Substitutions in a helical minibinder against a phospholipase A2-like domain

The site posed a problem of mixed chemistry. On the target, a phospholipase A2-like domain-containing protein from Bacillales, a helix and its neighbouring loops displayed phenylalanines, tyrosines and prolines close to arginines and histidines. A binder had to cover rings that favor nonpolar company while accommodating charged and polar groups that are costly to take out of water. Every structure and binding effect described here was computed, and none was measured.

The target sequence was: MRRQRKAAFCFPGGYRWCGPGCSGPGEPINDVDAICKEHDLCYRRTGDHCKCDQAFLERMQLKIDPTTVKGRHARTMYHYMRYQSLFTCGFRKM

The starting binder, 63 residues forming two helices, was: SEEEFEREMDKLFRYMDRLVERFLRRLREAGGAMSQQEIQDAIDGLLDTYNREFENIVDKVFN

Each variant was made from the best design so far, called the reference, and compared with it. The starting binder was the first reference. All substitutions were in the binder.

On the matter of Leu24Trp/Asp44Tyr/Phe54Glu, predicted binding suffered severely. In the reference, Phe54 on the second helix lay against the target's Phe9, Pro20 and Tyr80, while Leu24 on the first helix and Asp44 on the second had no steady target contact. The variant gave no reliable model of the complex. A carboxylate is a poor replacement for a ring among nonpolar neighbours, so Glu54 was a plausible cause, but the new aromatic side chains at 24 and 44 could also have contributed.

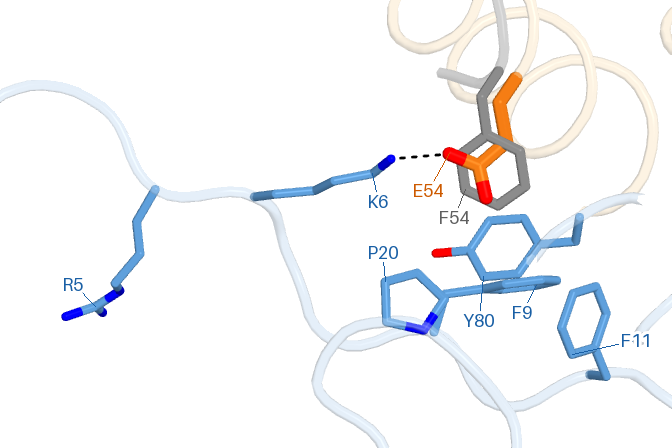
Phe54Glu with target Phe9, Phe11, Pro20 and Tyr80, the old side chain in gray, the new one in orange and target residues in blue. Only one of the repeated predictions is pictured each time, with dashes for its possible hydrogen bonds; the discussion ignores those that don't recur across predictions.

The thing to know about Phe13Leu/Asp17Gly/Leu47Ile was that it greatly weakened the modelled interaction. Phe13, on the first helix, had packed against the target's His79, Tyr80 and Tyr83. A turn further along, Asp17 had formed a salt bridge with target Arg82 and hydrogen bonds with Tyr83, and Leu47 on the second helix had touched target Phe87. The variant could not be placed on the target with confidence. It had lost a ring and a carboxylate, and both glycine and the beta-branched isoleucine suit helices less well than the residues they replaced. These possible costs could not be separated.

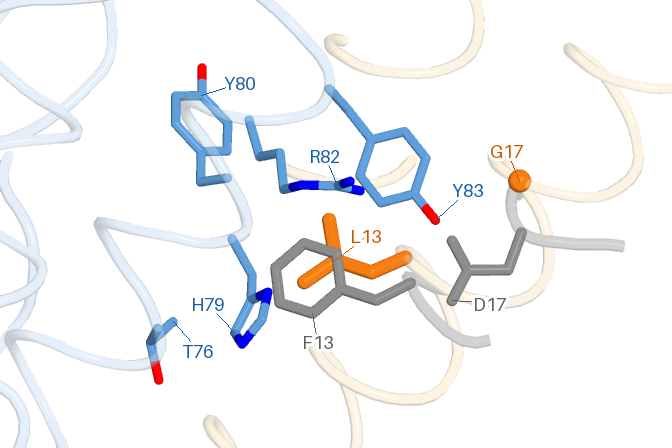
Phe13Leu and Asp17Gly with target Thr76, His79, Tyr80, Arg82 and Tyr83.

Ala42Ser had no clear consequence for predicted complex formation. This position on the second helix made no lasting contact with the target as either alanine or serine, so the added hydroxyl probably had little opportunity to matter. The reference was retained.

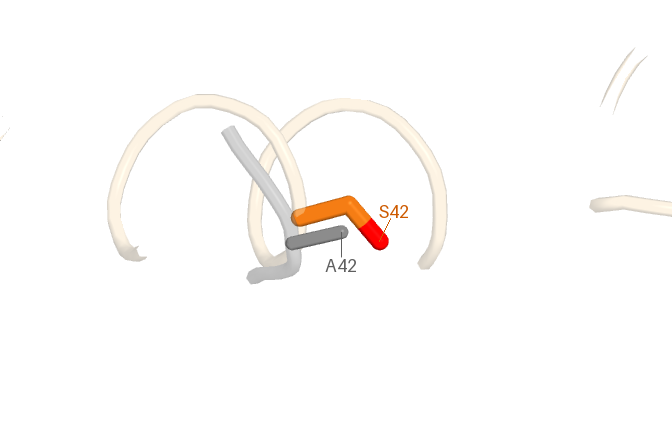
Ala42Ser, with no target residue close enough to be drawn.

Under Leu24Ile, predicted affinity held about steady. Leu24 had lacked a consistent partner, whereas Ile24 reached Met94 at the end of the target chain. Isoleucine and methionine are compatible, but a contact with a terminal residue that may be mobile was perhaps worth little. The substitution was not carried forward.

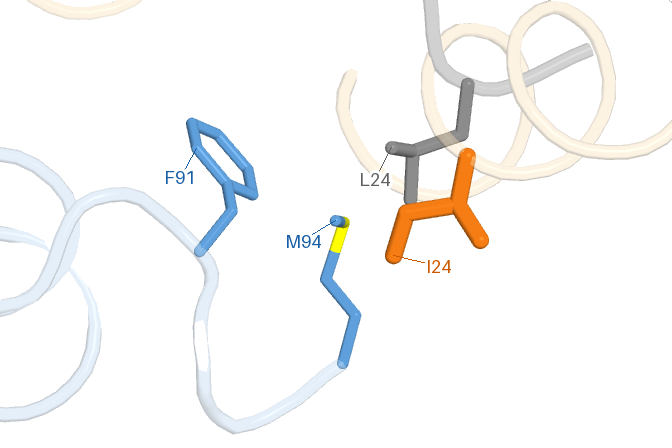
Leu24Ile with target Phe91 and Met94.

For Asp17Tyr, the computed verdict was a large loss. Aspartate had placed a short, negatively charged side chain beside the target's Arg82 and Tyr83, pairing with the former and hydrogen bonding to the latter. With tyrosine there was no trustworthy bound arrangement to inspect. The substitution removed the charge and introduced a large ring next to target Tyr83, so lost polar interactions, crowding or both could have been responsible.

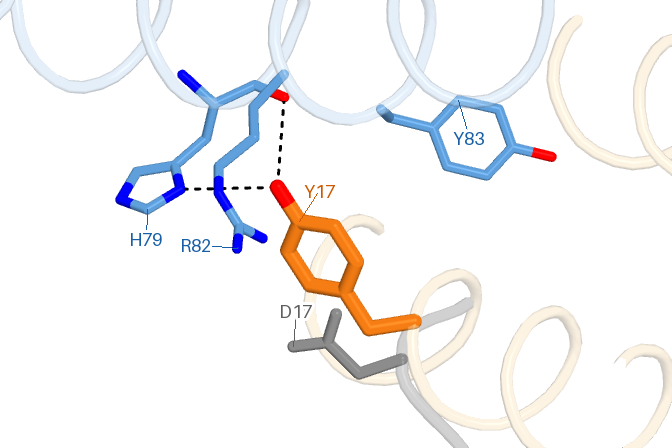
Asp17Tyr with target His79, Arg82 and Tyr83.

With Asp44Trp, modelled binding weakened sharply. Asp44 had held no steady contact with the target, yet the variant had no dependable placement, and the contacts did not explain why. An exposed indole may have favored competing arrangements, or the negative charge may have been useful near a basic target. Either reading would also fit the earlier variant containing Tyr44.

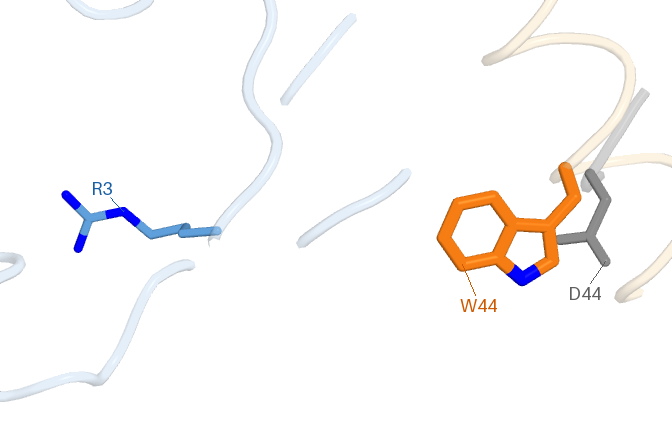
Asp44Trp with target Arg3.

As for Phe54Tyr, predicted binding suffered plainly. The only addition was a hydroxyl on the ring that had rested against the target's Phe9, Pro20 and Tyr80, but the position of the binder became uncertain. A buried hydroxyl needs room and a hydrogen-bonding partner, and this largely nonpolar patch may have lacked one or both. An aromatic ring alone was evidently not sufficient.

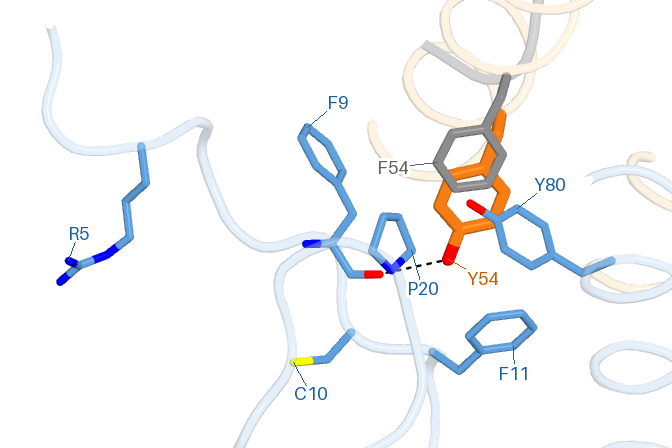
Phe54Tyr with target Phe9, Cys10, Phe11, Pro20 and Tyr80.

The point to note about Asp10Gly was that it left the predicted strength of the interaction about the same. Asp10, on the first helix, had formed a salt bridge with target Arg75, and glycine offered no contact in its place. Elsewhere, binder Leu24 picked up target Met94. An exposed ion pair competes with water and often contributes little overall, which may explain why this one was dispensable. The reference kept Asp10.

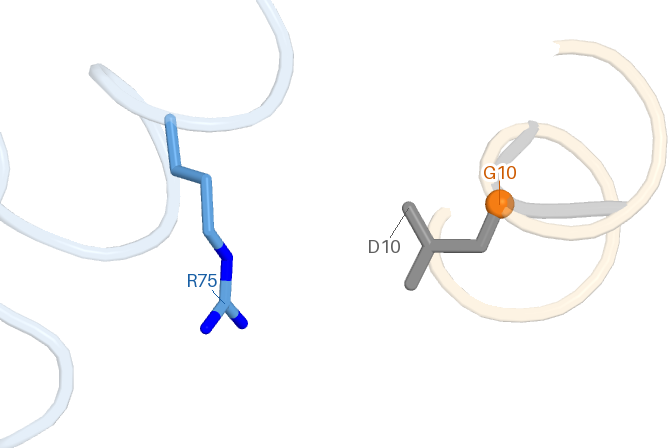
Asp10Gly with target Arg75.

For Met16Lys/Ile43Gln/Phe54Met, the computed consequence for complex formation was a heavy loss. Met16 on the first helix had covered target Tyr83, Ile43 on the second had met target Phe87 and Phe91, and Phe54 had occupied the patch around target Phe9. No convincing complex emerged. Lysine and glutamine brought charged or polar groups to aromatic partners, while methionine remained nonpolar but lacked the flat, rigid shape of phenylalanine. Packing may have deteriorated at any of these places.

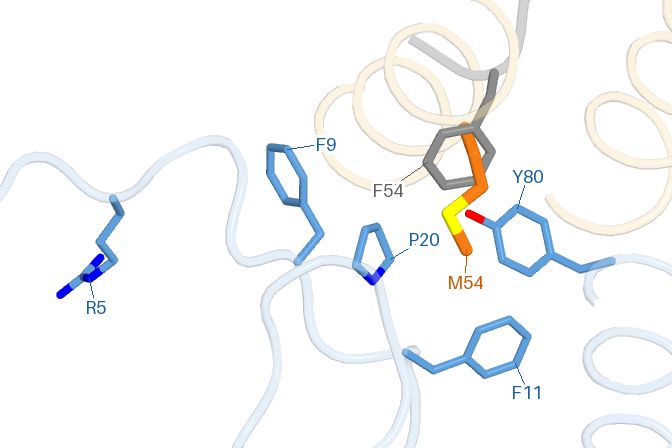
Phe54Met with target Phe9, Phe11, Pro20 and Tyr80.

Under Met9Asn, predicted affinity went clearly down. This first-helix position packed against target Thr76 both before and after. Elsewhere, binder Glu2 gained a hydrogen bond to the backbone of target Gly13, binder Glu6 gained packing and a salt bridge with target Arg72, and binder Tyr50 lost its hydrogen bond to the backbone of target Tyr80. The new polar contacts did not rescue the variant. The short amide probably covered the threonine less well than methionine did, and asparagine is also a weaker helix former.

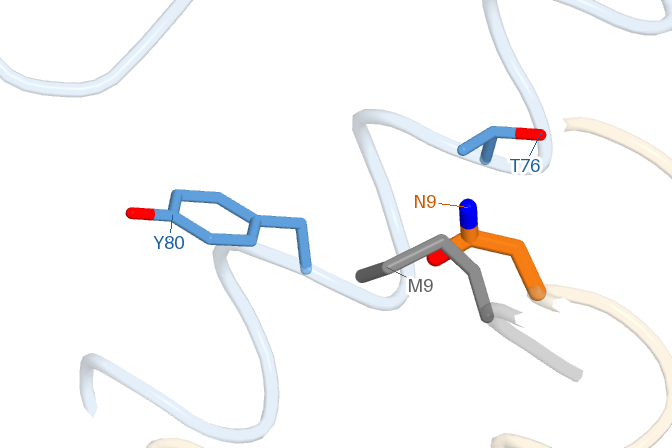
Met9Asn with target Thr76 and Tyr80.

On Tyr50His, the predicted verdict was a clear gain. Tyr50, on the second helix, had packed against the target's Tyr80 and Tyr83 and hydrogen bonded to the Tyr80 backbone. Histidine kept the packing against both tyrosines, gave up that backbone bond, and instead packed against and hydrogen bonded to target Gln84. On the other helix, Glu6 came to lie against target Arg72 and formed salt bridges with it and Arg75. The smaller imidazole seemed well suited to a spot with aromatic neighbours and a nearby amide, although the adjustments around Glu6 may have helped too. This variant became the reference.

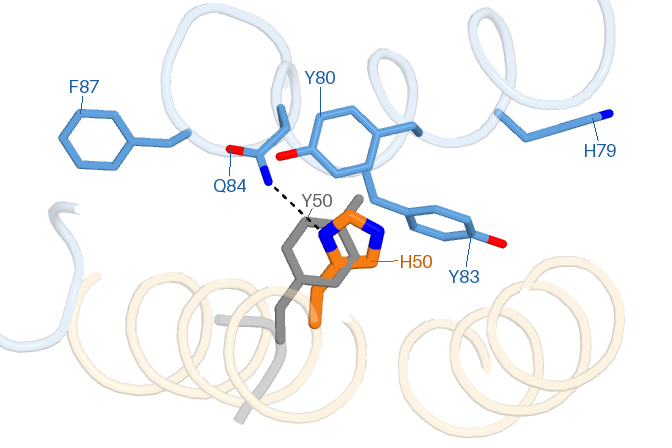
Tyr50His with target His79, Tyr80, Tyr83, Gln84 and Phe87.

With Glu2His/Phe13Leu/Glu55Pro, predicted binding weakened drastically. In the reference, Glu2 at the start of the first helix lay on target Pro12 and hydrogen bonded to His73 and the Gly13 backbone. Phe13 fitted among target Thr76, His79, Tyr80 and Tyr83, whereas Glu55 only grazed target Arg5. The variant's bound position could not be established. Proline lacks the backbone amide hydrogen that a helix needs and may have distorted the second helix beside Phe54. Leu13 had now appeared in two heavily penalized variants, but never alone, so its own effect remained unknown.

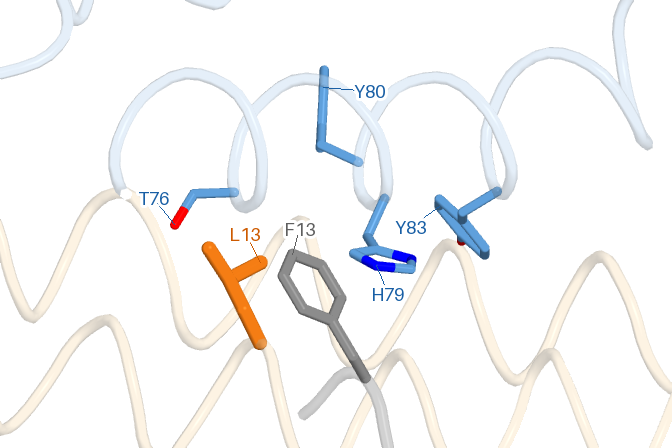
Phe13Leu with target Thr76, His79, Tyr80 and Tyr83.

On the matter of Arg14Glu, computed binding was essentially unaffected. Neither side chain at this first-helix position engaged the target steadily, which probably explained why reversing the charge was tolerated. A contact between binder Val20 and target Tyr83 disappeared without evident cost. The reference stayed as it was.

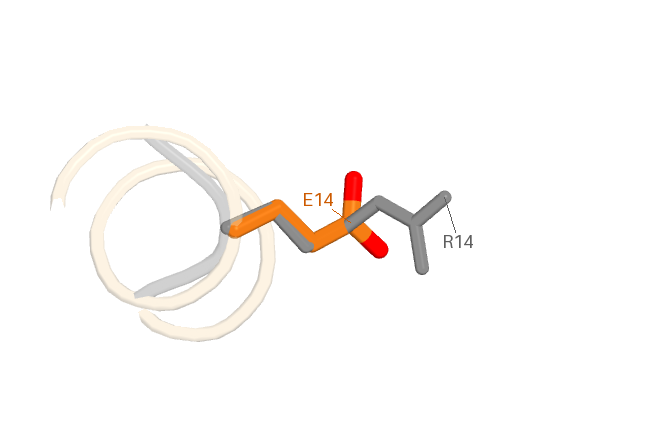
Arg14Glu, with no target residue within drawing range.

The thing to know about Phe54Arg was that it severely weakened the predicted interaction. Phe54 in this reference nestled among the target's Phe9, Phe11, Pro20 and Tyr80, and with arginine no reliable complex was obtained. Arginine can stack on aromatic rings, but here it would probably have had to bury a charge and give up the snug fit of phenylalanine. Together with the tyrosine result and the mixed variants containing glutamate or methionine, this suggested a preference for a flat, entirely nonpolar side chain.

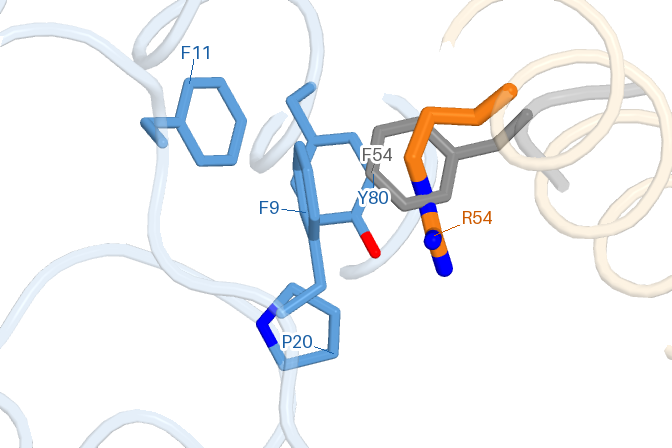
Phe54Arg with target Phe9, Phe11, Pro20 and Tyr80.

For Tyr15Leu, the modelled consequence for complex formation was a clear gain. Position 15 on the first helix had no persistent target contact before or after, so the contacts offered no explanation. Leucine favors helices more than tyrosine does and may have steadied the binder's own fold. Leu15 joined His50 in the new reference.

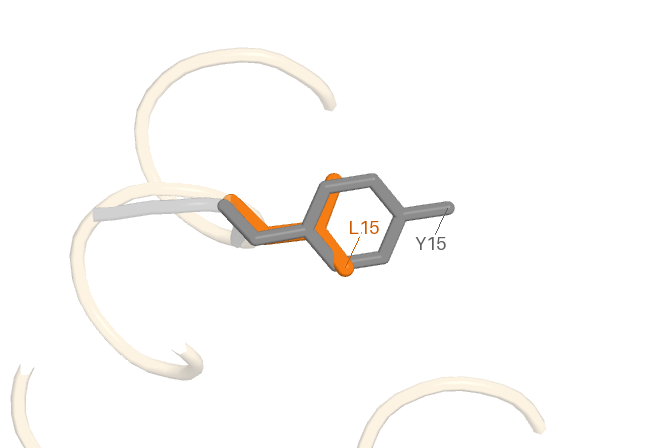
Tyr15Leu, with no target residue near enough to appear.

Under Arg14Glu/Glu21Arg/Ile57Val, predicted affinity went clearly up. None of these positions, 14 and 21 on the first helix and 57 on the second, touched the target steadily in either design. Elsewhere, binder Phe23 gained packing against target Phe87, and binder Leu47 against target Leu86. Binder Phe13 lost a backbone hydrogen bond to target Tyr83, and binder Asp17 lost both its salt bridge with Arg82 and its side-chain hydrogen bond to Tyr83. The binder may have settled slightly differently, exchanging polar contacts for nonpolar ones, which would make crowding the likelier reading of the Asp17Tyr result. Arg14Glu alone had been neutral in an earlier reference, and no single substitution could be credited. All were carried forward.

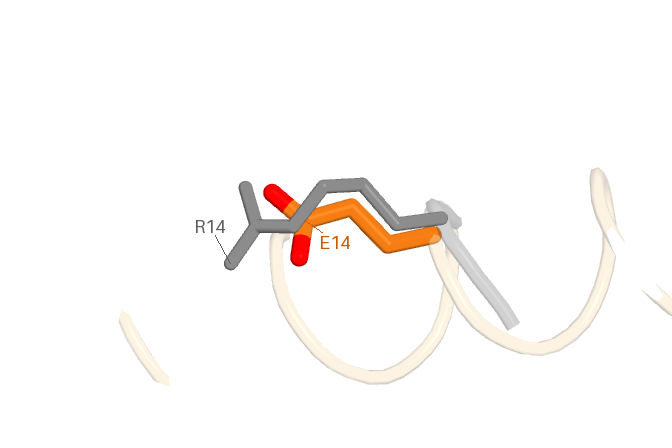
Arg14Glu, with no target residue close enough to be shown.

That variant was the best design overall. It differed from the start by Arg14Glu/Tyr15Leu/Glu21Arg/Tyr50His/Ile57Val, had a confidently modelled interface and was predicted to bind far better.

The final sequence was: SEEEFEREMDKLFELMDRLVRRFLRRLREAGGAMSQQEIQDAIDGLLDTHNREFENVVDKVFN

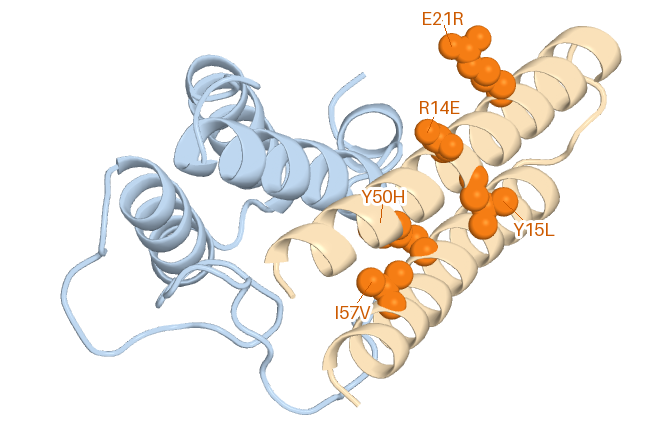
The whole final complex, with the target in pale blue, the binder in pale orange and the side chains that differ from the start as orange spheres.

Taken together, the predictions favored a continuous nonpolar face with a few well-placed polar groups. The best-supported preferences in the binder were phenylalanine at 54, against target Phe9, Phe11, Pro20 and Tyr80; methionine over asparagine at 9, against target Thr76; and histidine over tyrosine at 50, meeting target Tyr80, Tyr83 and Gln84. Binder Phe13 and Met16 covered the region around target Tyr83, while Ile43 and Leu47 met the target stretch from Gln84 to Phe91, though these were changed only in combinations. Binder Phe5, Val58 and Phe62 also covered target Phe9 but were never varied.

Acidic binder residues at 2, 6 and 10 complemented target His73, Arg72 and Arg75, yet the salt bridges from Asp10 and Asp17 each proved dispensable in the models. The predictions disfavored a hydroxyl or a charge at 54, a short polar side chain at 9, and bulky aromatic replacements for the aspartates at 17 and 44. They also favored leucine at 15 and the combination of Glu14, Arg21 and Val57, so positions without direct target contact deserved attention as well.